# Refining a minibinder against UreE, side chain by side chain

The binder covers a patch of strands and loops on UreE, a urease accessory protein from Sporosarcina. Acidic side chains are scattered across this surface, along with histidines, an exposed tyrosine and a leucine.

The target sequence: MIIEKVVTNIDQLSQEELKKRHKEKVYLESDHLVKRIFRITTDHGREIGIRLKEPKDLLAGDVLYMDEGNMIIIDVLSDDLIIIQPRSIYEMGKIAHQLGNRHLPAQFEGDEMLVQYDYLVEDLLKELKIPYLREERKVKQAFRHIGHSHDE

The 82-residue starting binder: QLTLENIQGVERLSHDQAVELVELVRREFDIDTGFDESSARIGTDVDGRPALRFIDDDGYTYVFSARLLRRQARPILRFQNQ

Structure prediction before any mutation:
Amino acid sequence: MIIEKVVTNIDQLSQEELKKRHKEKVYLESDHLVKRIFRITTDHGREIGIRLKEPKDLLAGDVLYMDEGNMIIIDVLSDDLIIIQPRSIYEMGKIAHQLGNRHLPAQFEGDEMLVQYDYLVEDLLKELKIPYLREERKVKQAFRHIGHSHDE
Amino acid sequence: QLTLENIQGVERLSHDQAVELVELVRREFDIDTGFDESSARIGTDVDGRPALRFIDDDGYTYVFSARLLRRQARPILRFQNQ
């Protein structure tokens, strides 16, 4: 089986559409969501080839195959994250600026800033007295540099 | 006690340990169907590597490689890897 495009995402399906179909899953590392050409084995022991024509990353919940009774879905393995919990807009601005200056990719969920675990980031948060947790969490998308990195 | 965090040597599990591992896997991977306990075993994946295999109550066969199980059990602060 060769998959050349993402059909949809589970976020675009109704609860009824999801409930009526059996879910066969492909588990990926979050940093592998950027891959477009690879082979992987599903949780049913099925080997599939992925050869995406469109230049966009895979996302958690992407549907690779769907018929009336079955679907094959991307699921993402948990990352070891620092969940930064600033107490104010000032604290969020302070830590986001510091980590941005270090070119660290981040994601944001509600009032929380998510970065991959790094002991230097943990040390900085302790120094700044900004609340955080270290937690396993599944992200929706790969961590990537945002925007205008020009230095090498 | 067998947990995802302390699974080592998946290929050496007894049948009773394989059943216990299926229960852990079903919770960790959000598999809400029941399973046939007699089907739970250590077998092989498509590459011939050790894998947990079981059949759910709807007749679907699941195959979880030892590598996937160990990766998902990776500790954060709760246990030491060797």

At the outset, the binder's second strand lies against the target's Asp43–Gly45 stretch, with Val63 making a backbone hydrogen bond to Asp43. Its third helix reaches across the target's Tyr27, Glu29 and Leu77 toward Glu136.

All structures and effects here are computed, coming from structure prediction and its interface score, with no experiment behind them. Each mutant is compared with the working design, the best so far. Replacements always refer to the binder.

## D47H/T61E/P75V

This mutant is superior by the score. In a binder loop, Asp47 had no stable contact, whereas His47 hydrogen-bonds to the target's Glu47, a more natural partner for histidine than for another acid. In the third helix, Val75 packs against the target's Glu136, which proline only grazed. Position 61 stays marginal.

The pose shifts, and the binder's Phe64 gains the target's Tyr27. No single replacement can take the credit, and all three enter the working design.

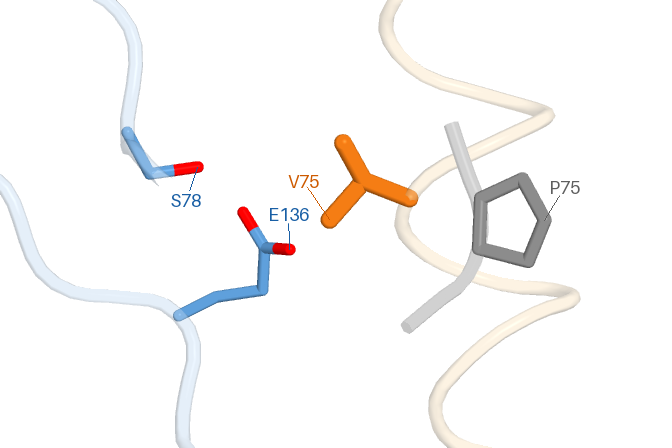
P75V near target Ser78 and Glu136, with the old side chain gray, the new one orange and target residues blue. Here and below, any dashes link polar atoms that lie close in one sampled model; the text follows the consensus of the predictions, so the two can differ.

## F64L/L68Y/R78K

Predicted binding is sharply reduced. Leu64, on the second strand, keeps the target's Asp43 but loses Tyr27. In the third helix, Tyr68 keeps Tyr27 but loses the target's Leu77. Lys78 holds neither of the salt bridges that arginine made to the target's Asp80 and Glu136, perhaps because a single amino group spans two acids less easily.

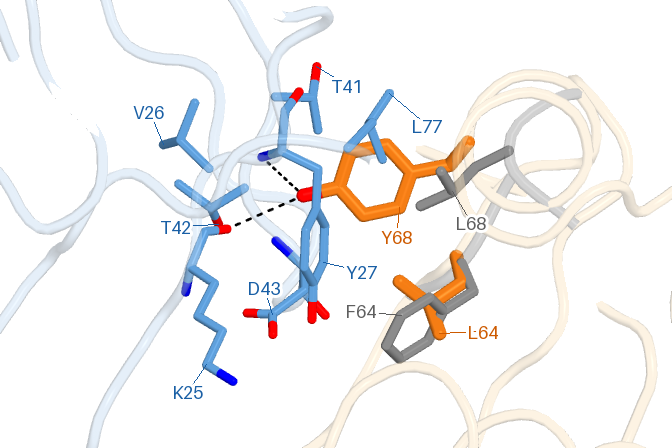
L68Y and F64L with target Lys25, Val26, Tyr27, Thr41, Thr42, Asp43 and Leu77.

## F29I/H47Y/R71M

The mutant ranks far lower. Met71, in the third helix, still rests on the target's Glu29 but gives up arginine's salt bridge to it, the hydrogen bond to the Ser78 backbone and the packing on Leu77. Ile29, in the second helix, loses a backbone hydrogen bond to the target's Lys25.

Tyr47 still bonds to the target's Glu47, and in the shifted pose the binder's Arg74 takes up Glu29. These evidently do not make up for the losses.

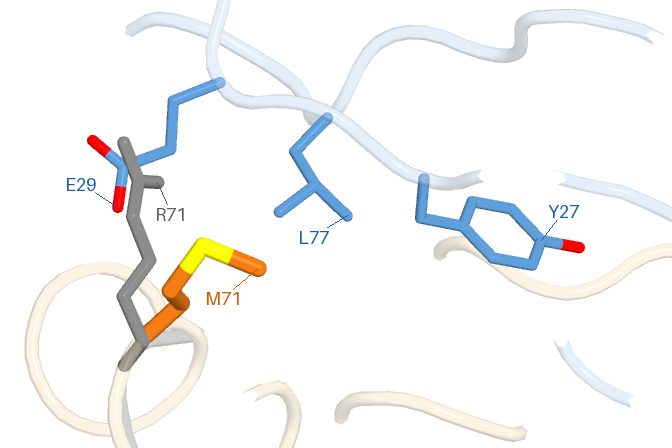
R71M with target Tyr27, Glu29 and Leu77, the old binder laid onto the new pose.

## H47Y/Y60V/R71N

This combination is strongly inferior by the score. The model cannot place it reliably, so only the old contacts offer clues. The binder's Tyr60, on the second strand, packed against the target's His22 and hydrogen-bonded to Asn70. Valine lacks both ring and hydroxyl, and Asn71 has neither arginine's length nor its charge.

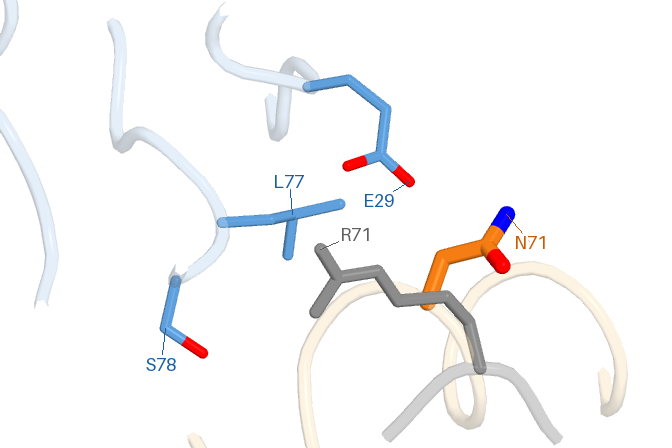
R71N with target Glu29, Leu77 and Ser78, the mutant laid onto the earlier pose.

## E61M/Y62F/R78E

These replacements are predicted to destabilize the complex severely, and the binder's placement becomes uncertain. Phe62 keeps the ring that lay on the target's Asp43 and His44, while position 61 had little contact to lose. The charge reversal is a plausible culprit, since Glu78 would face the two target acids that arginine paired with.

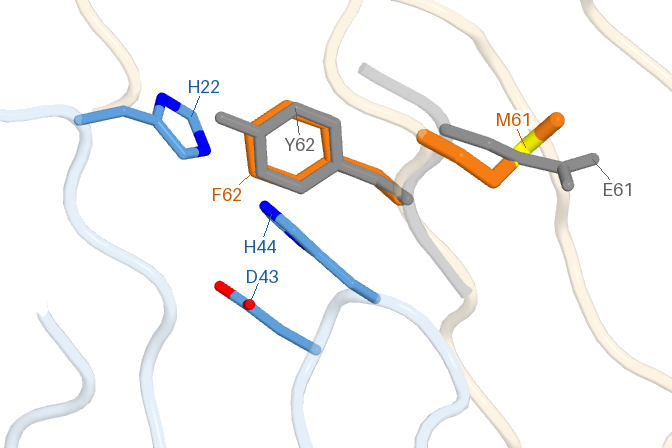
Y62F and E61M with target His22, Asp43 and His44, the mutant laid onto the earlier pose.

## Y60S/F64I/R71G

By the score, this mutant is far inferior, and no trustworthy pose emerges. It removes the rings that met the target's His22 and Tyr27, along with the charge that met Glu29. Glycine may also loosen the binder's third helix.

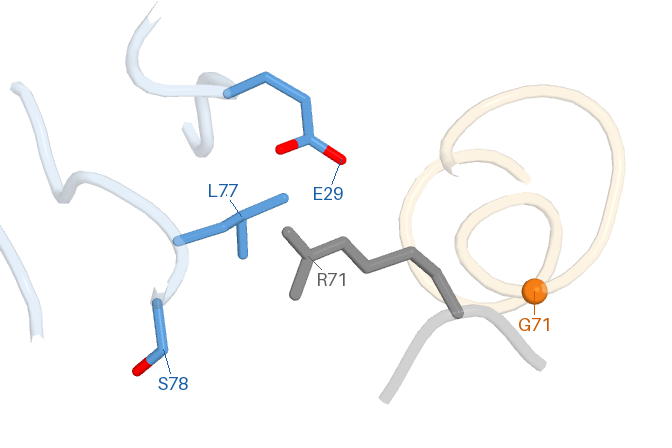
R71G with target Glu29, Leu77 and Ser78.

## E28Y/L68V/F79S

Predicted binding is essentially unchanged. In the second helix, Tyr28 hydrogen-bonds to the target's Ser78 and Glu136, where glutamate had no lasting contact. Ser79, in the third helix, newly rests against the target's Glu135 and Glu136. The shorter Val68, however, leaves the target's Tyr27 and only brushes Leu77. Gains and losses may cancel, and the working design stays as it is.

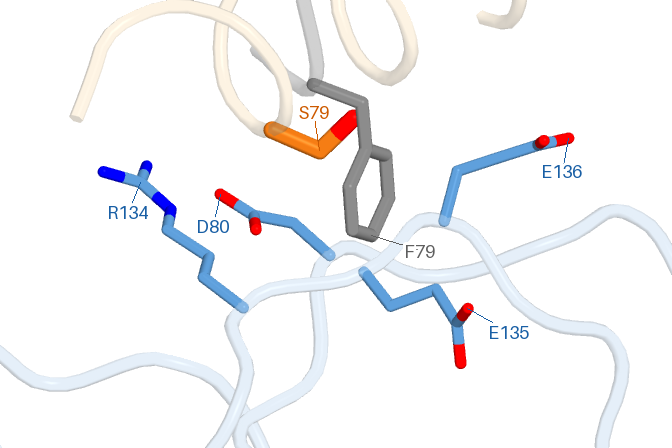
F79S with target Asp80, Arg134, Glu135 and Glu136, the old binder laid onto the new pose.

## F29I/Y60S/F64N

The ranking falls steeply, leaving no dependable pose to inspect. Three aromatic rings disappear together: the binder's Phe29 and Phe64 both lay against the target's Tyr27, and Tyr60 against His22. The smaller side chains probably cannot supply the same broad contact.

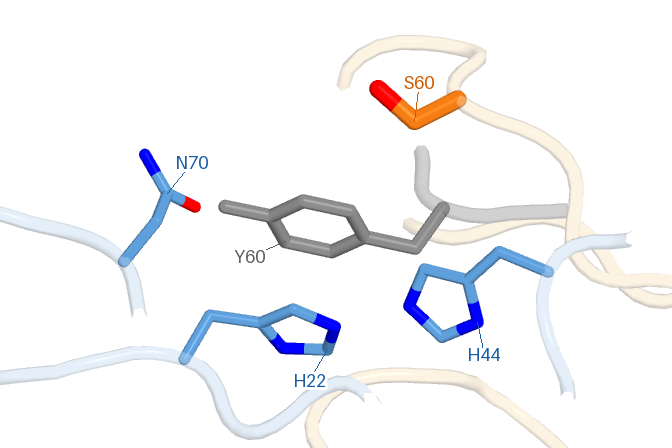
Y60S with target His22, His44 and Asn70, the mutant laid onto the earlier pose.

## Y60N/V63N/R71N

Predicted binding is greatly reduced, and the model settles on no convincing arrangement. Besides removing the ring at 60 and the charge at 71, this mutant alters the binder's Val63, which packed on the target's His44 and Gly45. Asparagine favors strands less than valine does, so it may disturb the backbone pairing with Asp43.

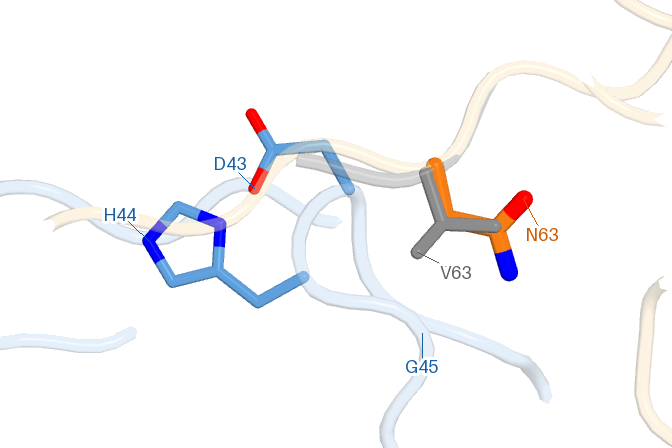
V63N with target Asp43, His44 and Gly45, the mutant laid onto the earlier pose.

## Y62Q/Q72V/R78Y

This trio ranks much lower, with its position on the target unresolved. Gln62 offers no ring to the target's Asp43 and His44, and Tyr78 no charge to Asp80 and Glu136. The binder's Gln72 had only skimmed the target's Leu77, making the other two replacements likelier causes.

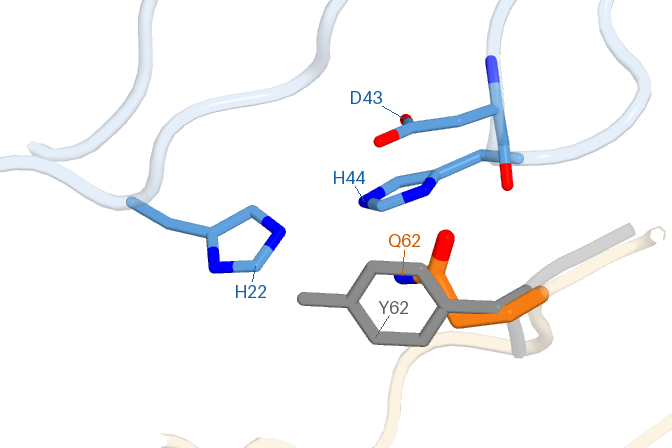
Y62Q with target His22, Asp43 and His44, the mutant laid onto the earlier pose.

## V46S/E61R/F79S

The complex is predicted to be heavily destabilized, and the pose is unreliable. The old contacts do not explain this. The binder's loop residue Val46 and strand residue Glu61 made only glancing contact with the target, and Phe79 had no consistent partner.

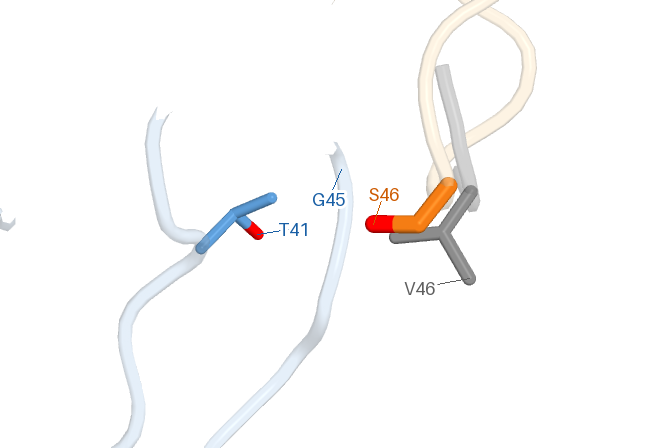
V46S with target Thr41 and Gly45, the mutant laid onto the earlier pose.

## V63T/R71M/Q82D

The score puts this mutant far below the working design. Thr63 preserves the backbone bond to the target's Asp43 but loses the packing on His44, and the terminal Asp82 just grazes the target's Arg134. Met71 packs on the target's Glu29 and Leu77 yet makes neither of arginine's polar links, suggesting that a long side chain alone is insufficient here.

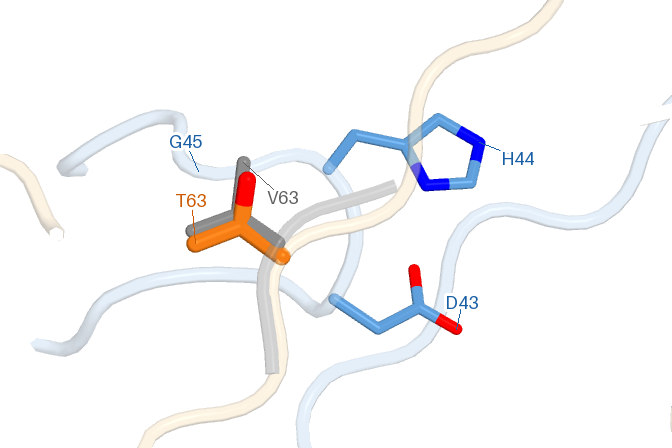
V63T with target Asp43, His44 and Gly45.

## V10I/S65A/Q72S

Predicted binding is improved, though the contacts do not show why. Neither loop position 10 nor strand position 65 engages the target before or after, and Ser72 skims the target's Leu77 as glutamine did. The binder's Tyr60 even loses its hydrogen bond to the target's Asn70. The benefit might lie within the binder's own fold. All three replacements join the working design.

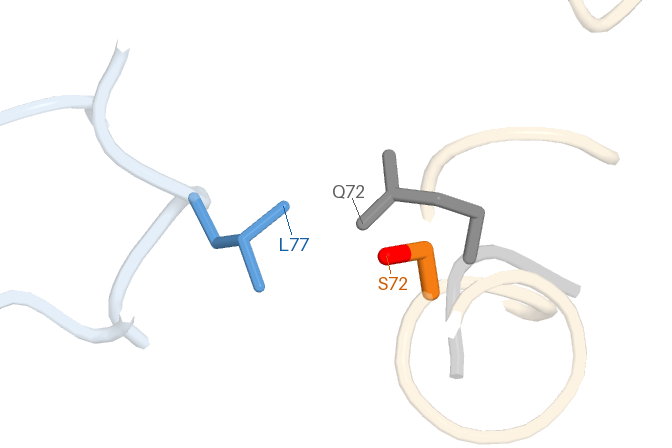
Q72S beside target Leu77.

## Y60W/E61K/Y62Q

This mutant is markedly inferior by the score and has no credible pose. Three consecutive strand residues change. Tryptophan may be too bulky against the target's His22, lysine reverses a charge at the edge of the interface, and glutamine removes the ring from the target's Asp43 and His44.

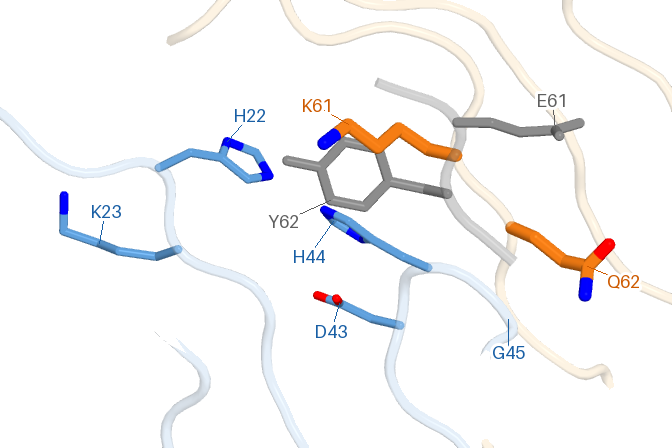
Y62Q and E61K with target His22, Lys23, Asp43, His44 and Gly45, the mutant laid onto the earlier pose.

## H47N/S72L/V75Q

The mutant ranks lower. Asn47 retains the hydrogen bond to the target's Glu47, and Leu72 adds packing on the target's Leu77. Gln75, however, only brushes the target's Ser78 and Glu136. Losing valine's compact fit against Glu136 may outweigh the new leucine contact.

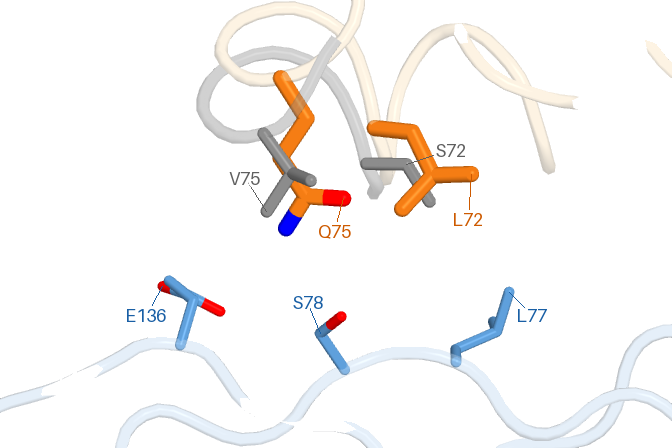
V75Q and S72L with target Leu77, Ser78 and Glu136.

## V46S/E61R/F64Y

The score is about level. Tyr64 keeps phenylalanine's packing on the target's Tyr27 and Asp43 and adds hydrogen bonds to both. Meanwhile, Ser46 loses a faint contact with the target's Gly45, Arg61 stays peripheral, and the binder's His47 lets go of the target's Glu47.

V46S and E61R fared much worse alongside F79S in the earlier working design, so their effect seems to depend on context. Nothing is carried forward.

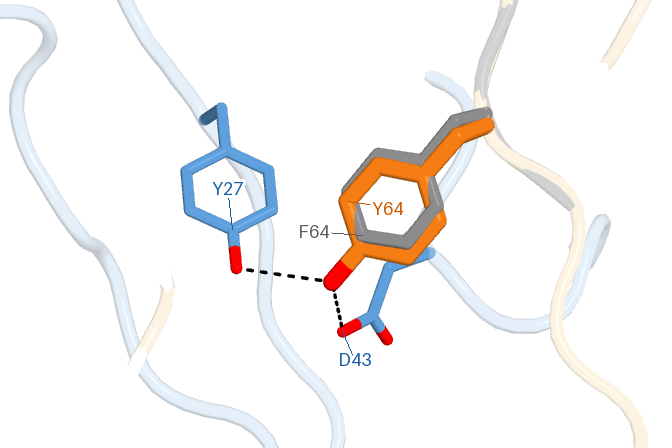
F64Y with target Tyr27 and Asp43.

## E28L/Y60R/V63S

These replacements are predicted to destabilize the complex substantially. The binder moves to a different site, where Leu28 meets the target's Ile89, Arg60 meets Arg144, and Ser63 pairs with the backbone of Phe108 and Gly110. Losing the tyrosine and valine of its second strand probably weakens the modelled hold on the original patch.

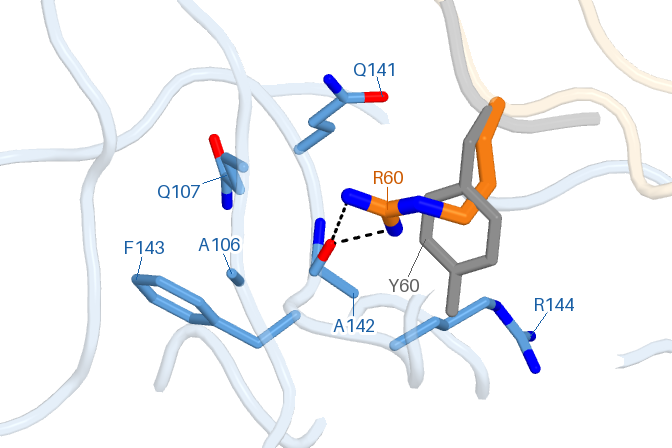
Y60R with target Ala106, Gln107, Gln141, Ala142, Phe143 and Arg144, the old binder laid onto the new pose.

## The resulting design

The best design carries V10I/D47H/T61E/S65A/Q72S/P75V. It ranks far above the start, and its interface is predicted with confidence.

Its sequence: QLTLENIQGIERLSHDQAVELVELVRREFDIDTGFDESSARIGTDVHGRPALRFIDDDGYEYVFAARLLRRSARVILRFQNQ

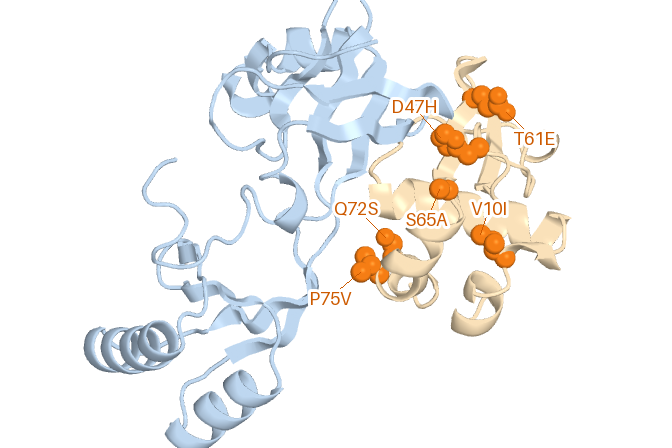
The whole complex, with the target pale blue, the binder pale orange and side chains that differ from the start as orange spheres.

## What UreE wants from a binder

Every mutant combines three replacements, so preferences at single positions are inferences.

The predictions favor a binder strand paired with the target's Asp43 through Val63, with Tyr60 against the target's His22 and Tyr62 against Asp43 and His44. They also favor aromatic rings at binder positions 29 and 64, both meeting the target's Tyr27. Tyrosine appears tolerable at 64, and position 68 seems to have some room for a smaller hydrophobic residue.

The target's acids call for complementary partners. The binder's Arg71 pairs with Glu29, and every mutant replacing it ranks far lower. Another third-helix arginine bridges the target's Asp80 and Glu136: Arg78 in the earlier working design, Arg74 in the final model. A hydrogen-bond donor at binder position 47 suits the target's Glu47, and a compact valine at 75 suits Glu136.

The predictions argue against stripping out the aromatic rings, putting polar residues at 63, or replacing the arginines at 71 and 78. Extra contacts at the rim do not by themselves ensure better predicted binding.